The target was a DUF3467 domain-containing protein from Cytophagales.

Target sequence: MKVIFKPEGGFGFFPGLNKPLELSCDNLPEPEAHHLQELLNDACFFDLPSQSPESSRGADQKHYTIQVEDNGQAHSVAFSDTDANAALQNLVSYLSKKQQESRSGL

Starting nanobody: EVQLVESGGGLVQPGRSLTLSCAASGFTFSSSSMTWYRQAPGKQRELVAYISDFFTFYADSVKGRFTISRDNAKNSIYLQMNSLRPEDTALYYCAAYVFPSRGSVRLYTYWGQGTQVTVSS

Modelled complex:
Amino acid sequence: MKVIFKPEGGFGFFPGLNKPLELSCDNLPEPEAHHLQELLNDACFFDLPSQSPESSRGADQKHYTIQVEDNGQAHSVAFSDTDANAALQNLVSYLSKKQQESRSGL
Amino acid sequence: EVQLVESGGGLVQPGRSLTLSCAASGFTFSSSSMTWYRQAPGKQRELVAYISDFFTFYADSVKGRFTISRDNAKNSIYLQMNSLRPEDTALYYCAAYVFPSRGSVRLYTYWGQGTQVTVSS
Repeated sequence: MKVIFKPEGGFGFFPGLNKPLELSCDNLPEPEAHHLQELLNDACFFDLPSQSPESSRGADQKHYTIQVEDNGQAHSVAFSDTDANAALQNLVSYLSKKQQESRSGL
Repeated sequence: EVQLVESGGGLVQPGRSLTLSCAASGFTFSSSSMTWYRQAPGKQRELVAYISDFFTFYADSVKGRFTISRDNAKNSIYLQMNSLRPEDTALYYCAAYVFPSRGSVRLYTYWGQGTQVTVSS
């Protein structure tokens, strides 16, 4: 399973430094890979609509694109911070933490 | 460089307790997920415990007896091992999962050299 996470807009956003996070479960410890799967299940991620045009228009508003590729199934969801329910917020919190780790490196 | 140094192993009688320590350096400790693994002679390496900012996890064989903890001020994780059994005899090592450079898309696993735990009458 591979997850691609693209936050945009909001406080502290710098387009020139905004490389998407790419996260492969093959590179995670097994408990963390399982946790990521539970976050996706709790969000009903594969049942969510792919995009909202309103979510893509708020340049000063924090918004997210999450793409998941799993066993030949692929789904991408774009949404604003204000449209995210609690399950999506938990998924974003995890992915944002991993992206911060990736941007910092060692 | 990334370094992980385990300590606290030794010979103990069944039913006794030990605390293992893993001192970390060379990476941003407070944000990294970490694990304890063990390997007995002739057996496969097995995950014992996991810790991150979001949760902890334990192998079924150690649940209720072992506790993983983290001290960011000391850049260390610990494994408290209670009610030790002969089958807990193994080389114990910690691992850290770290992005090795800014913008890296791949986590790397870094290992310590391990500390021996022997549970014997």

Every structure and outcome here was computed, and none was confirmed by experiment.

The first mutant combined Tyr50Ile, Phe99Trp and Val105Tyr in the binder (numbered sequentially along the chain). Tyr50 had contacted target Pro29 and Pro31 and hydrogen-bonded to Glu32, Phe99 had met target Glu101, Ser102 and Leu106, and Val105 had rested on target Glu22. With these replacements, the complex was predicted to be far less stable. No reliable binding geometry emerged, so the cause stayed unresolved, and the starting design remained the parent.

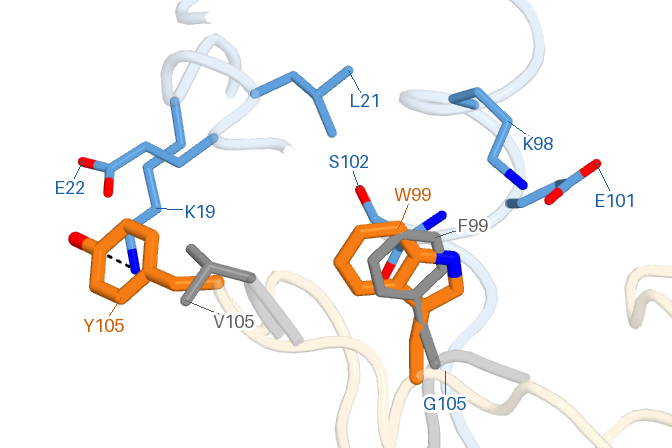
Phe99Trp and Val105Tyr near target Glu22, Glu101 and Ser102, with old side chains gray, new ones orange and target residues blue. Each close-up shows one of several predicted models, with close polar atoms joined by dashes; only those that persist from model to model count as bonds in the text.

Next came Tyr50Phe, at the CDR2 contact with target Pro29, Pro31 and Glu32, and Ser101Ala, where CDR3 had grazed target Ser102 and Gly105. This mutant was expected to bind about as well as the parent. Alanine made the same light contacts, and phenylalanine kept the packing without the hydrogen bond, suggesting that the ring mattered more than its hydroxyl.

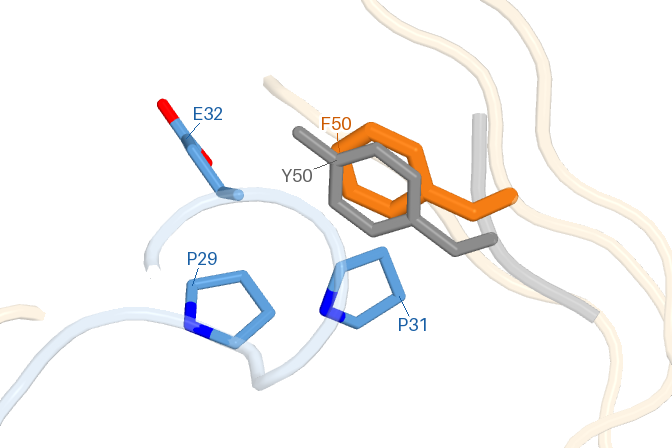
Tyr50Phe beside target Pro29, Pro31 and Glu32.

Ser31Ile, Ser101Met and Val105Leu changed a CDR1 contact with target Glu101, the lightly engaged CDR3 serine and the contact with target Glu22. Predicted affinity stayed about level. Ile31 and Met101 kept their predecessors' partners, Leu105 only brushed target Pro20 and Glu22, and binder Asp53 added packing to its salt bridge with target Lys97. Small gains and losses may have cancelled.

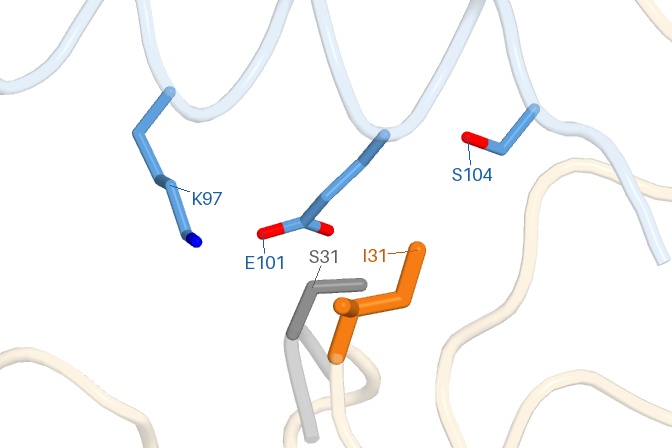
Ser31Ile with target Lys97, Glu101 and Ser104.

Phe54Asn, Arg102His and Leu107Thr replaced residues that had lain against target Tyr94 and Lys97, Arg103, and Asn27 and Leu28, respectively. Their computed effect was to weaken binding greatly. The mutant could not be placed with confidence. Making two hydrophobic contacts polar was a plausible cause, though no replacement was isolated.

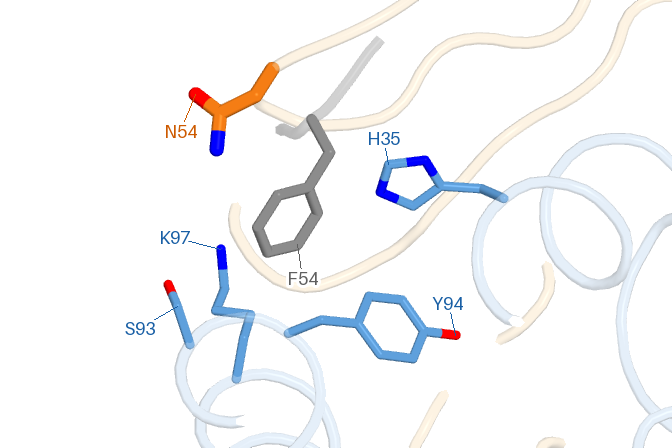
Phe54Asn laid onto the parent's pose, near target Tyr94 and Lys97.

Thr28Asn altered a CDR1 residue that had skimmed target Gly105 and Leu106. There was reason to expect neither stronger nor weaker binding. Asparagine kept only a faint contact with target Leu106, as might suit a peripheral position.

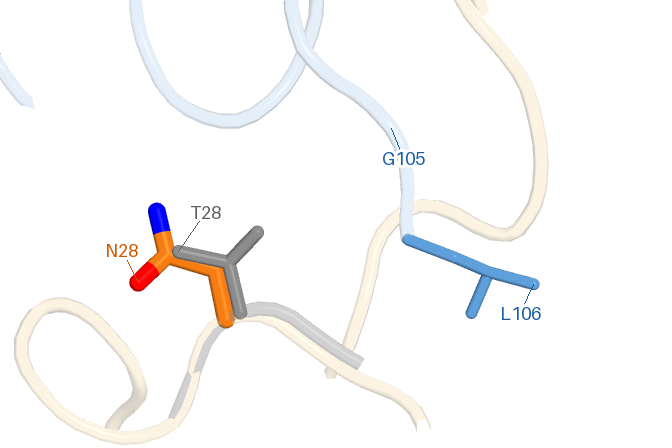
Thr28Asn beside target Gly105 and Leu106.

Ser32Ala in CDR1 and Tyr108Glu in CDR3 changed residues with no persistent target contact. Once the binder acquired them, the modelled complex was more stable, and this mutant became the parent. Neither new residue engaged the target steadily, although binder Ser31 gained a backbone hydrogen bond to target Lys97. The effect may have been indirect, through loop shape.

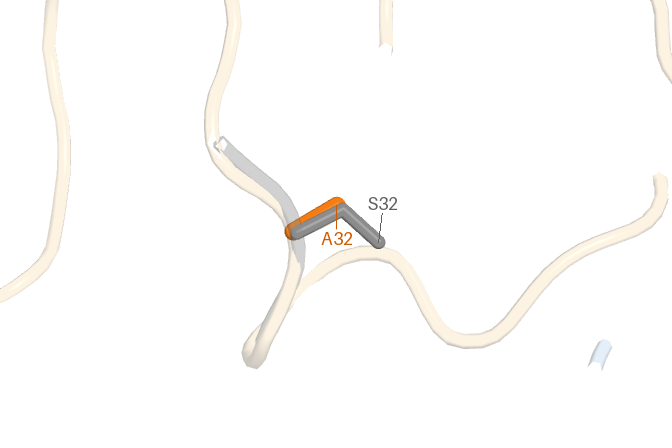
Ser32Ala, with no target residue close enough to draw.

Thr28Leu and Val105Phe enlarged the residue skimming target Gly105 and Leu106 and the one resting on target Glu22. The mutant was predicted to bind less tightly than the parent. Leu28 stayed peripheral and Phe105 still met Glu22, but binder Ser31 lost its bond to target Lys97, and binder Phe54 its contact with target Ser93. The added bulk may have shifted the loops.

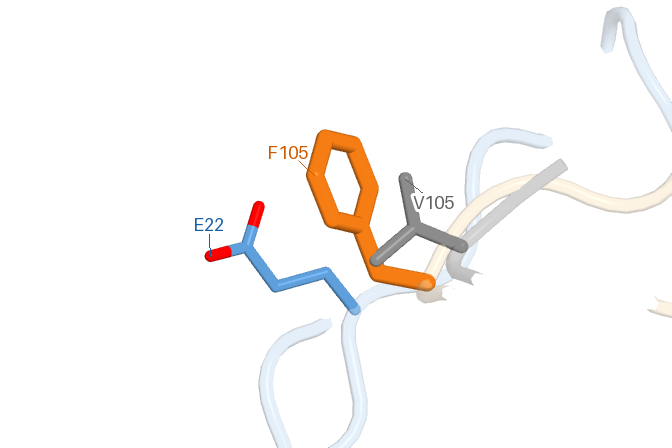
Val105Phe next to target Glu22.

Phe55Leu, Arg102Gln and Gly103Gln came together. Phe55 had covered target Pro31, Glu32 and His35, Arg102 had met target Arg103 and Ser104, and the Gly103 backbone had bonded to target Lys19 and Ser102. The result was a loss of predicted affinity. Of those target partners, Leu55 kept only His35, Gln102 only Arg103, and Gln103 a slight touch of Lys19. The binder's Ser31 bond and Phe54 contact with target Ser93 also went, so the cost was probably shared.

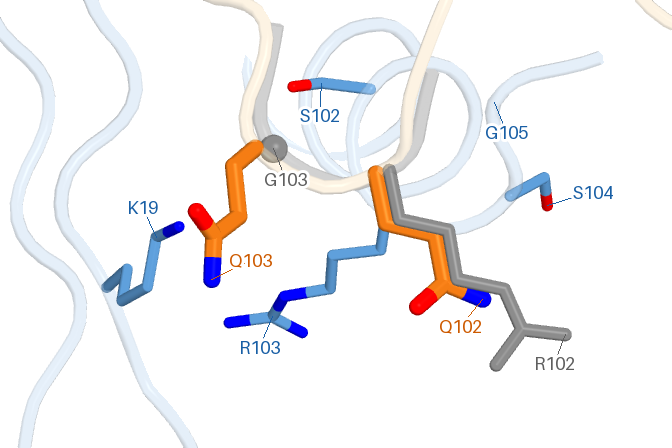
Arg102Gln and Gly103Gln near target Lys19, Ser102, Arg103 and Ser104.

Ser30His, Tyr97His and Gly103Ser changed a residue grazing target Lys97, a ring on target Pro29 and the glycine bonded to target Lys19 and Ser102. Together they strengthened predicted binding, giving a new parent. Both histidines kept the old contacts, while Ser103 had no lasting partner. Binder Arg102 gained a hydrogen bond to the target Arg103 backbone, but binder Ser31 and Ser33 lost theirs to target Lys97 and Glu32. These contacts did not explain the gain.

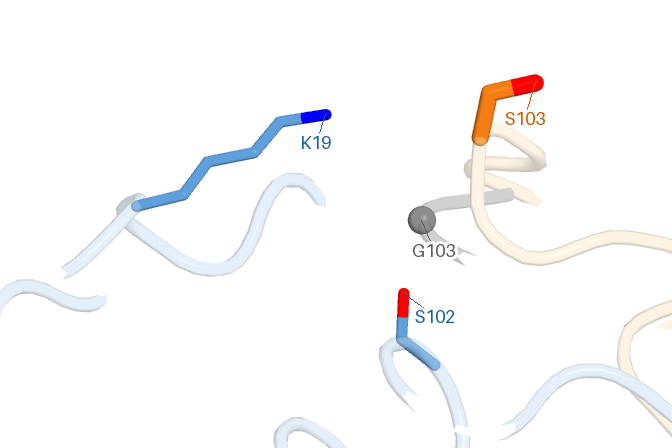
Gly103Ser with target Lys19 and Ser102.

Phe99Gln removed a CDR3 ring that had sat against target Leu23, Glu101 and Ser102, at a residue whose backbone paired with target Leu106. There were grounds to expect much weaker binding. The binder adopted a different pose, with glutamine hardly reaching Leu106. The hydrophobic ring had probably anchored the loop in a way a flexible amide could not.

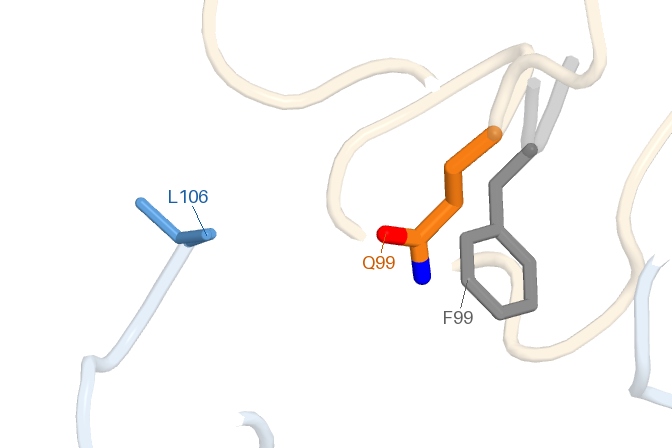
Phe99Gln near target Leu106, with the old binder laid onto the new pose.

Tyr50Leu, Phe55Tyr and Ser101Gly altered the ring over target Pro29, Pro31 and Glu32, the ring on target Pro31 and His35, and the serine near target Ser102 and Gly105. With them, the complex was predicted to be far less stable, and no dependable pose was found. Both mutants with an aliphatic residue at binder position 50 had now fared badly, hinting at a need for the ring, although each carried other replacements.

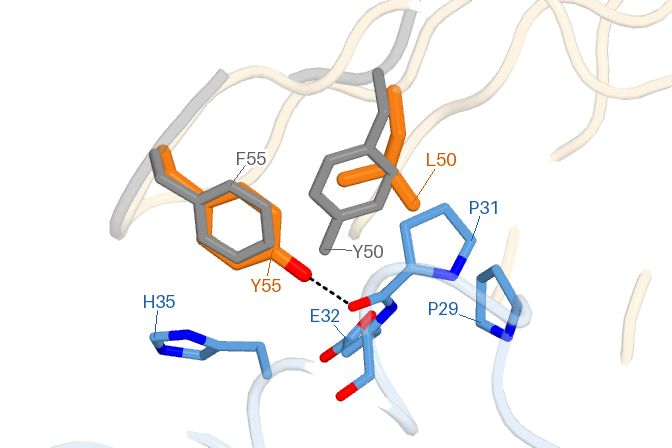
Phe55Tyr and Tyr50Leu near target Pro29, Pro31, Glu32 and His35.

Ser103Gly returned glycine to a position where serine had made no steady contact. This mutant was expected to bind more tightly than the parent, and took its place. The backbone bond to target Ser102 returned, and binder Arg106 met target Ser24. Binder Arg102 traded its bond to target Arg103 for contact with target Ser104. Glycine's backbone freedom probably suited this turn better than serine or glutamine, implying that the earlier gain came from one or both histidines.

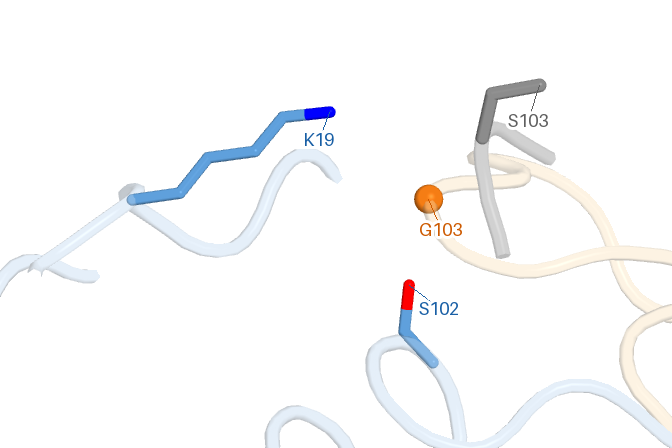
Ser103Gly with target Lys19 and Ser102.

Pro100Thr, Arg102Gln and Leu107Gly all lay in CDR3. Pro100 had brushed target Leu106, Arg102 had contacted target Arg103 and Ser104, and Leu107 had rested on target Leu28 with a backbone bond to Asn27. Predicted affinity fell sharply, with no trustworthy pose to inspect. Losing a proline and adding a glycine may have left the loop too flexible.

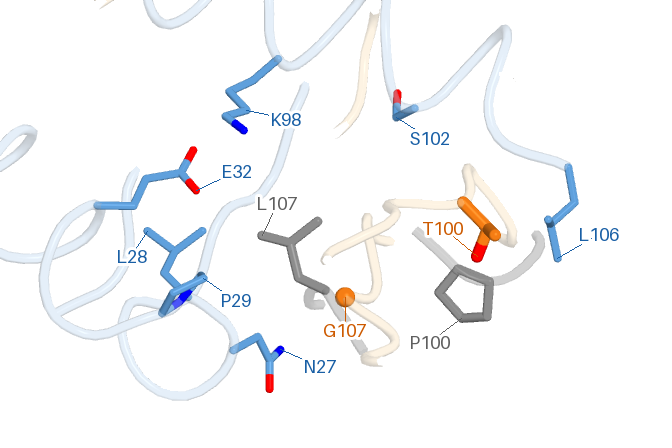
Leu107Gly and Pro100Thr near target Asn27, Leu28 and Leu106.

Ser31Leu, Arg102Lys and Leu107Tyr changed the serine whose backbone was again bonded to target Lys97, the arginine on target Arg103 and Ser104, and the leucine at target Asn27 and Leu28. Their modelled effect was to weaken binding. Leu31 met target Gln100 and Glu101, and Tyr107 hydrogen-bonded to target Lys98 and Glu101. However, both old backbone bonds vanished, Lys102 missed target Ser104, and binder Arg106 left target Asn27. The losses apparently outweighed the additions.

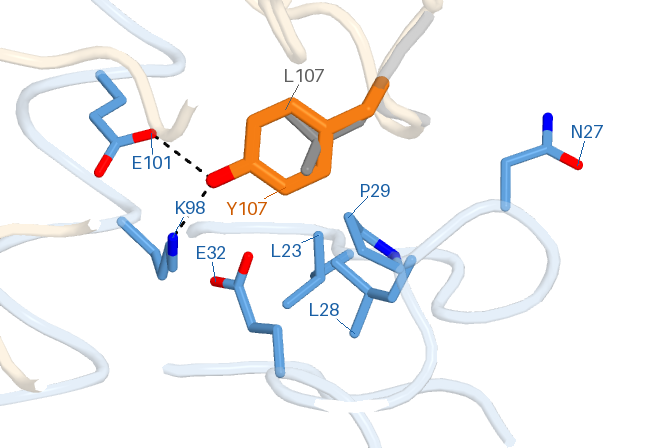
Leu107Tyr among target Asn27, Leu28, Lys98 and Glu101.

Ser33Val, Val105Ile and Arg106Leu followed. Ser33 had grazed target Pro29 and Glu32, Val105 had touched target Glu22 and paired backbones with Ser24, and Arg106 had engaged target Ser24, Asp26 and Asn27. There was reason to expect far weaker binding. Val33 stayed marginal, Ile105 lost the backbone pairing, and Leu106 of the binder held no steady contact. Binder Tyr50 also lost target Pro29 and its bond to Glu32, and binder Val2 left target Leu106. Losing the arginine's salt bridge to Asp26 probably contributed.

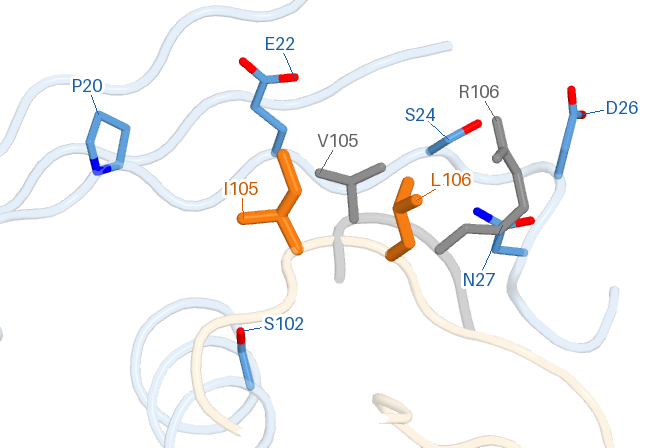
Arg106Leu and Val105Ile near target Glu22, Ser24, Asp26 and Asn27.

Leu107Phe alone changed the residue lying on target Leu28 and bonded to Asn27. With this replacement, the computed complex was far less stable. Phenylalanine kept both contacts and binder Ser31 gained one with target Glu101, but binder Arg106 lost its hydrogen bond to target Ser24 and salt bridge to Asp26. The larger ring probably displaced its neighbour.

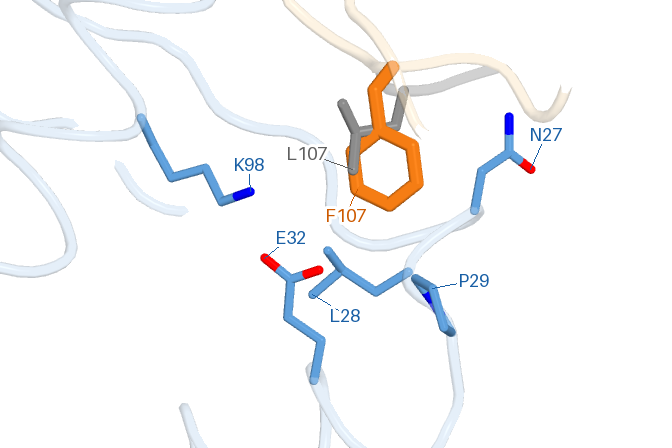
Leu107Phe beside target Asn27, Leu28 and Pro29.

Phe54Leu replaced the CDR2 ring on target Ser93, Tyr94 and Lys97. The mutant was expected to bind much as the parent did, and was not kept. Leucine retained Tyr94 and Lys97, while binder Thr28 gained a hydrogen bond to the target Leu106 backbone. A smaller hydrophobic group seemed sufficient against this helix.

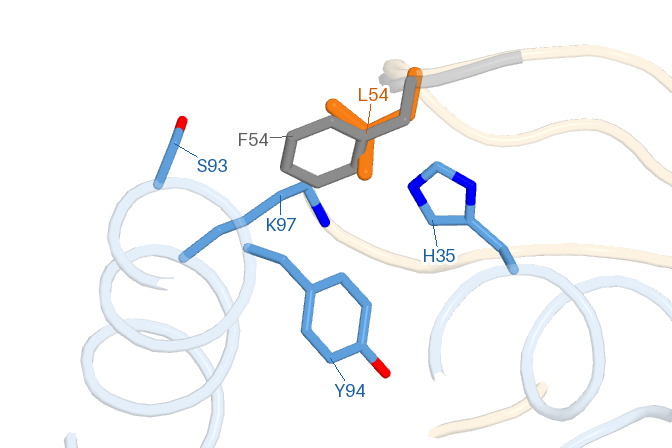
Phe54Leu with target Ser93, Tyr94 and Lys97.

Phe54Trp and Arg102Tyr changed that same helix contact and the arginine on target Arg103 and Ser104. The outcome was a large loss of predicted affinity. Trp54 kept the old partners, but Tyr102 missed target Ser104, and binder Arg106 lost its hold on target Ser24. Disturbance of CDR3 was a likely reason, though tryptophan's bulk could not be excluded.

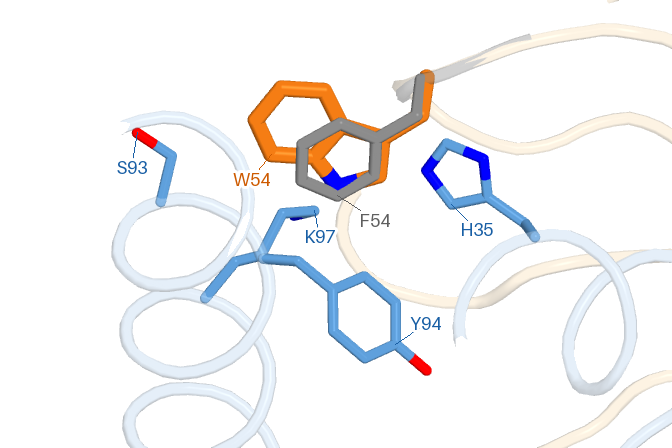
Phe54Trp with target Ser93, Tyr94 and Lys97.

The best design carried Ser30His, Ser32Ala, Tyr97His and Tyr108Glu. It ranked far above the start, with a confidently predicted interface.

Final sequence: EVQLVESGGGLVQPGRSLTLSCAASGFTFHSASMTWYRQAPGKQRELVAYISDFFTFYADSVKGRFTISRDNAKNSIYLQMNSLRPEDTALYYCAAHVFPSRGSVRLETYWGQGTQVTVSS

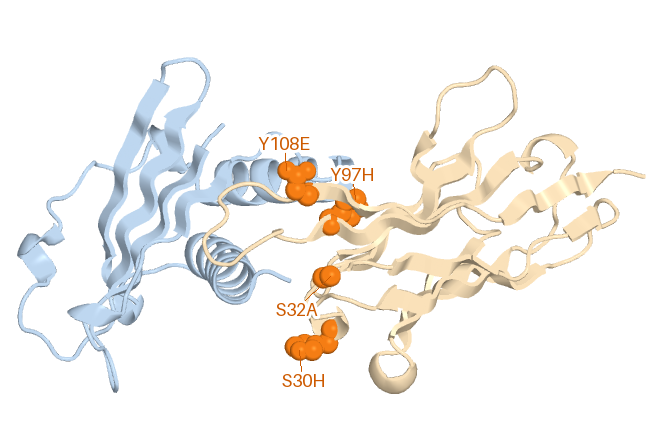
The final complex, with the target pale blue, the binder pale orange and side chains that differ from the start as orange spheres.

Against this target, the predictions favored a binder with Phe99 against target Leu23 and the helix around Glu101, and an aromatic ring at position 50 over target Pro29, Pro31 and Glu32, supported by binder Phe55 and Phe57. Binder position 54 accepted phenylalanine or leucine, beside the salt bridge from Asp53 to target Lys97. In CDR3 they favored Gly103 for its backbone bond to target Ser102, and Leu107 on target Leu28. Evidence from combined replacements also supported keeping binder Arg102, a compact Val105, and Arg106 facing target Ser24 and Asp26, along with the four retained replacements. They argued against making binder position 99 polar, adding a side chain at 103, putting a ring at 107 and, less certainly, making position 50 aliphatic.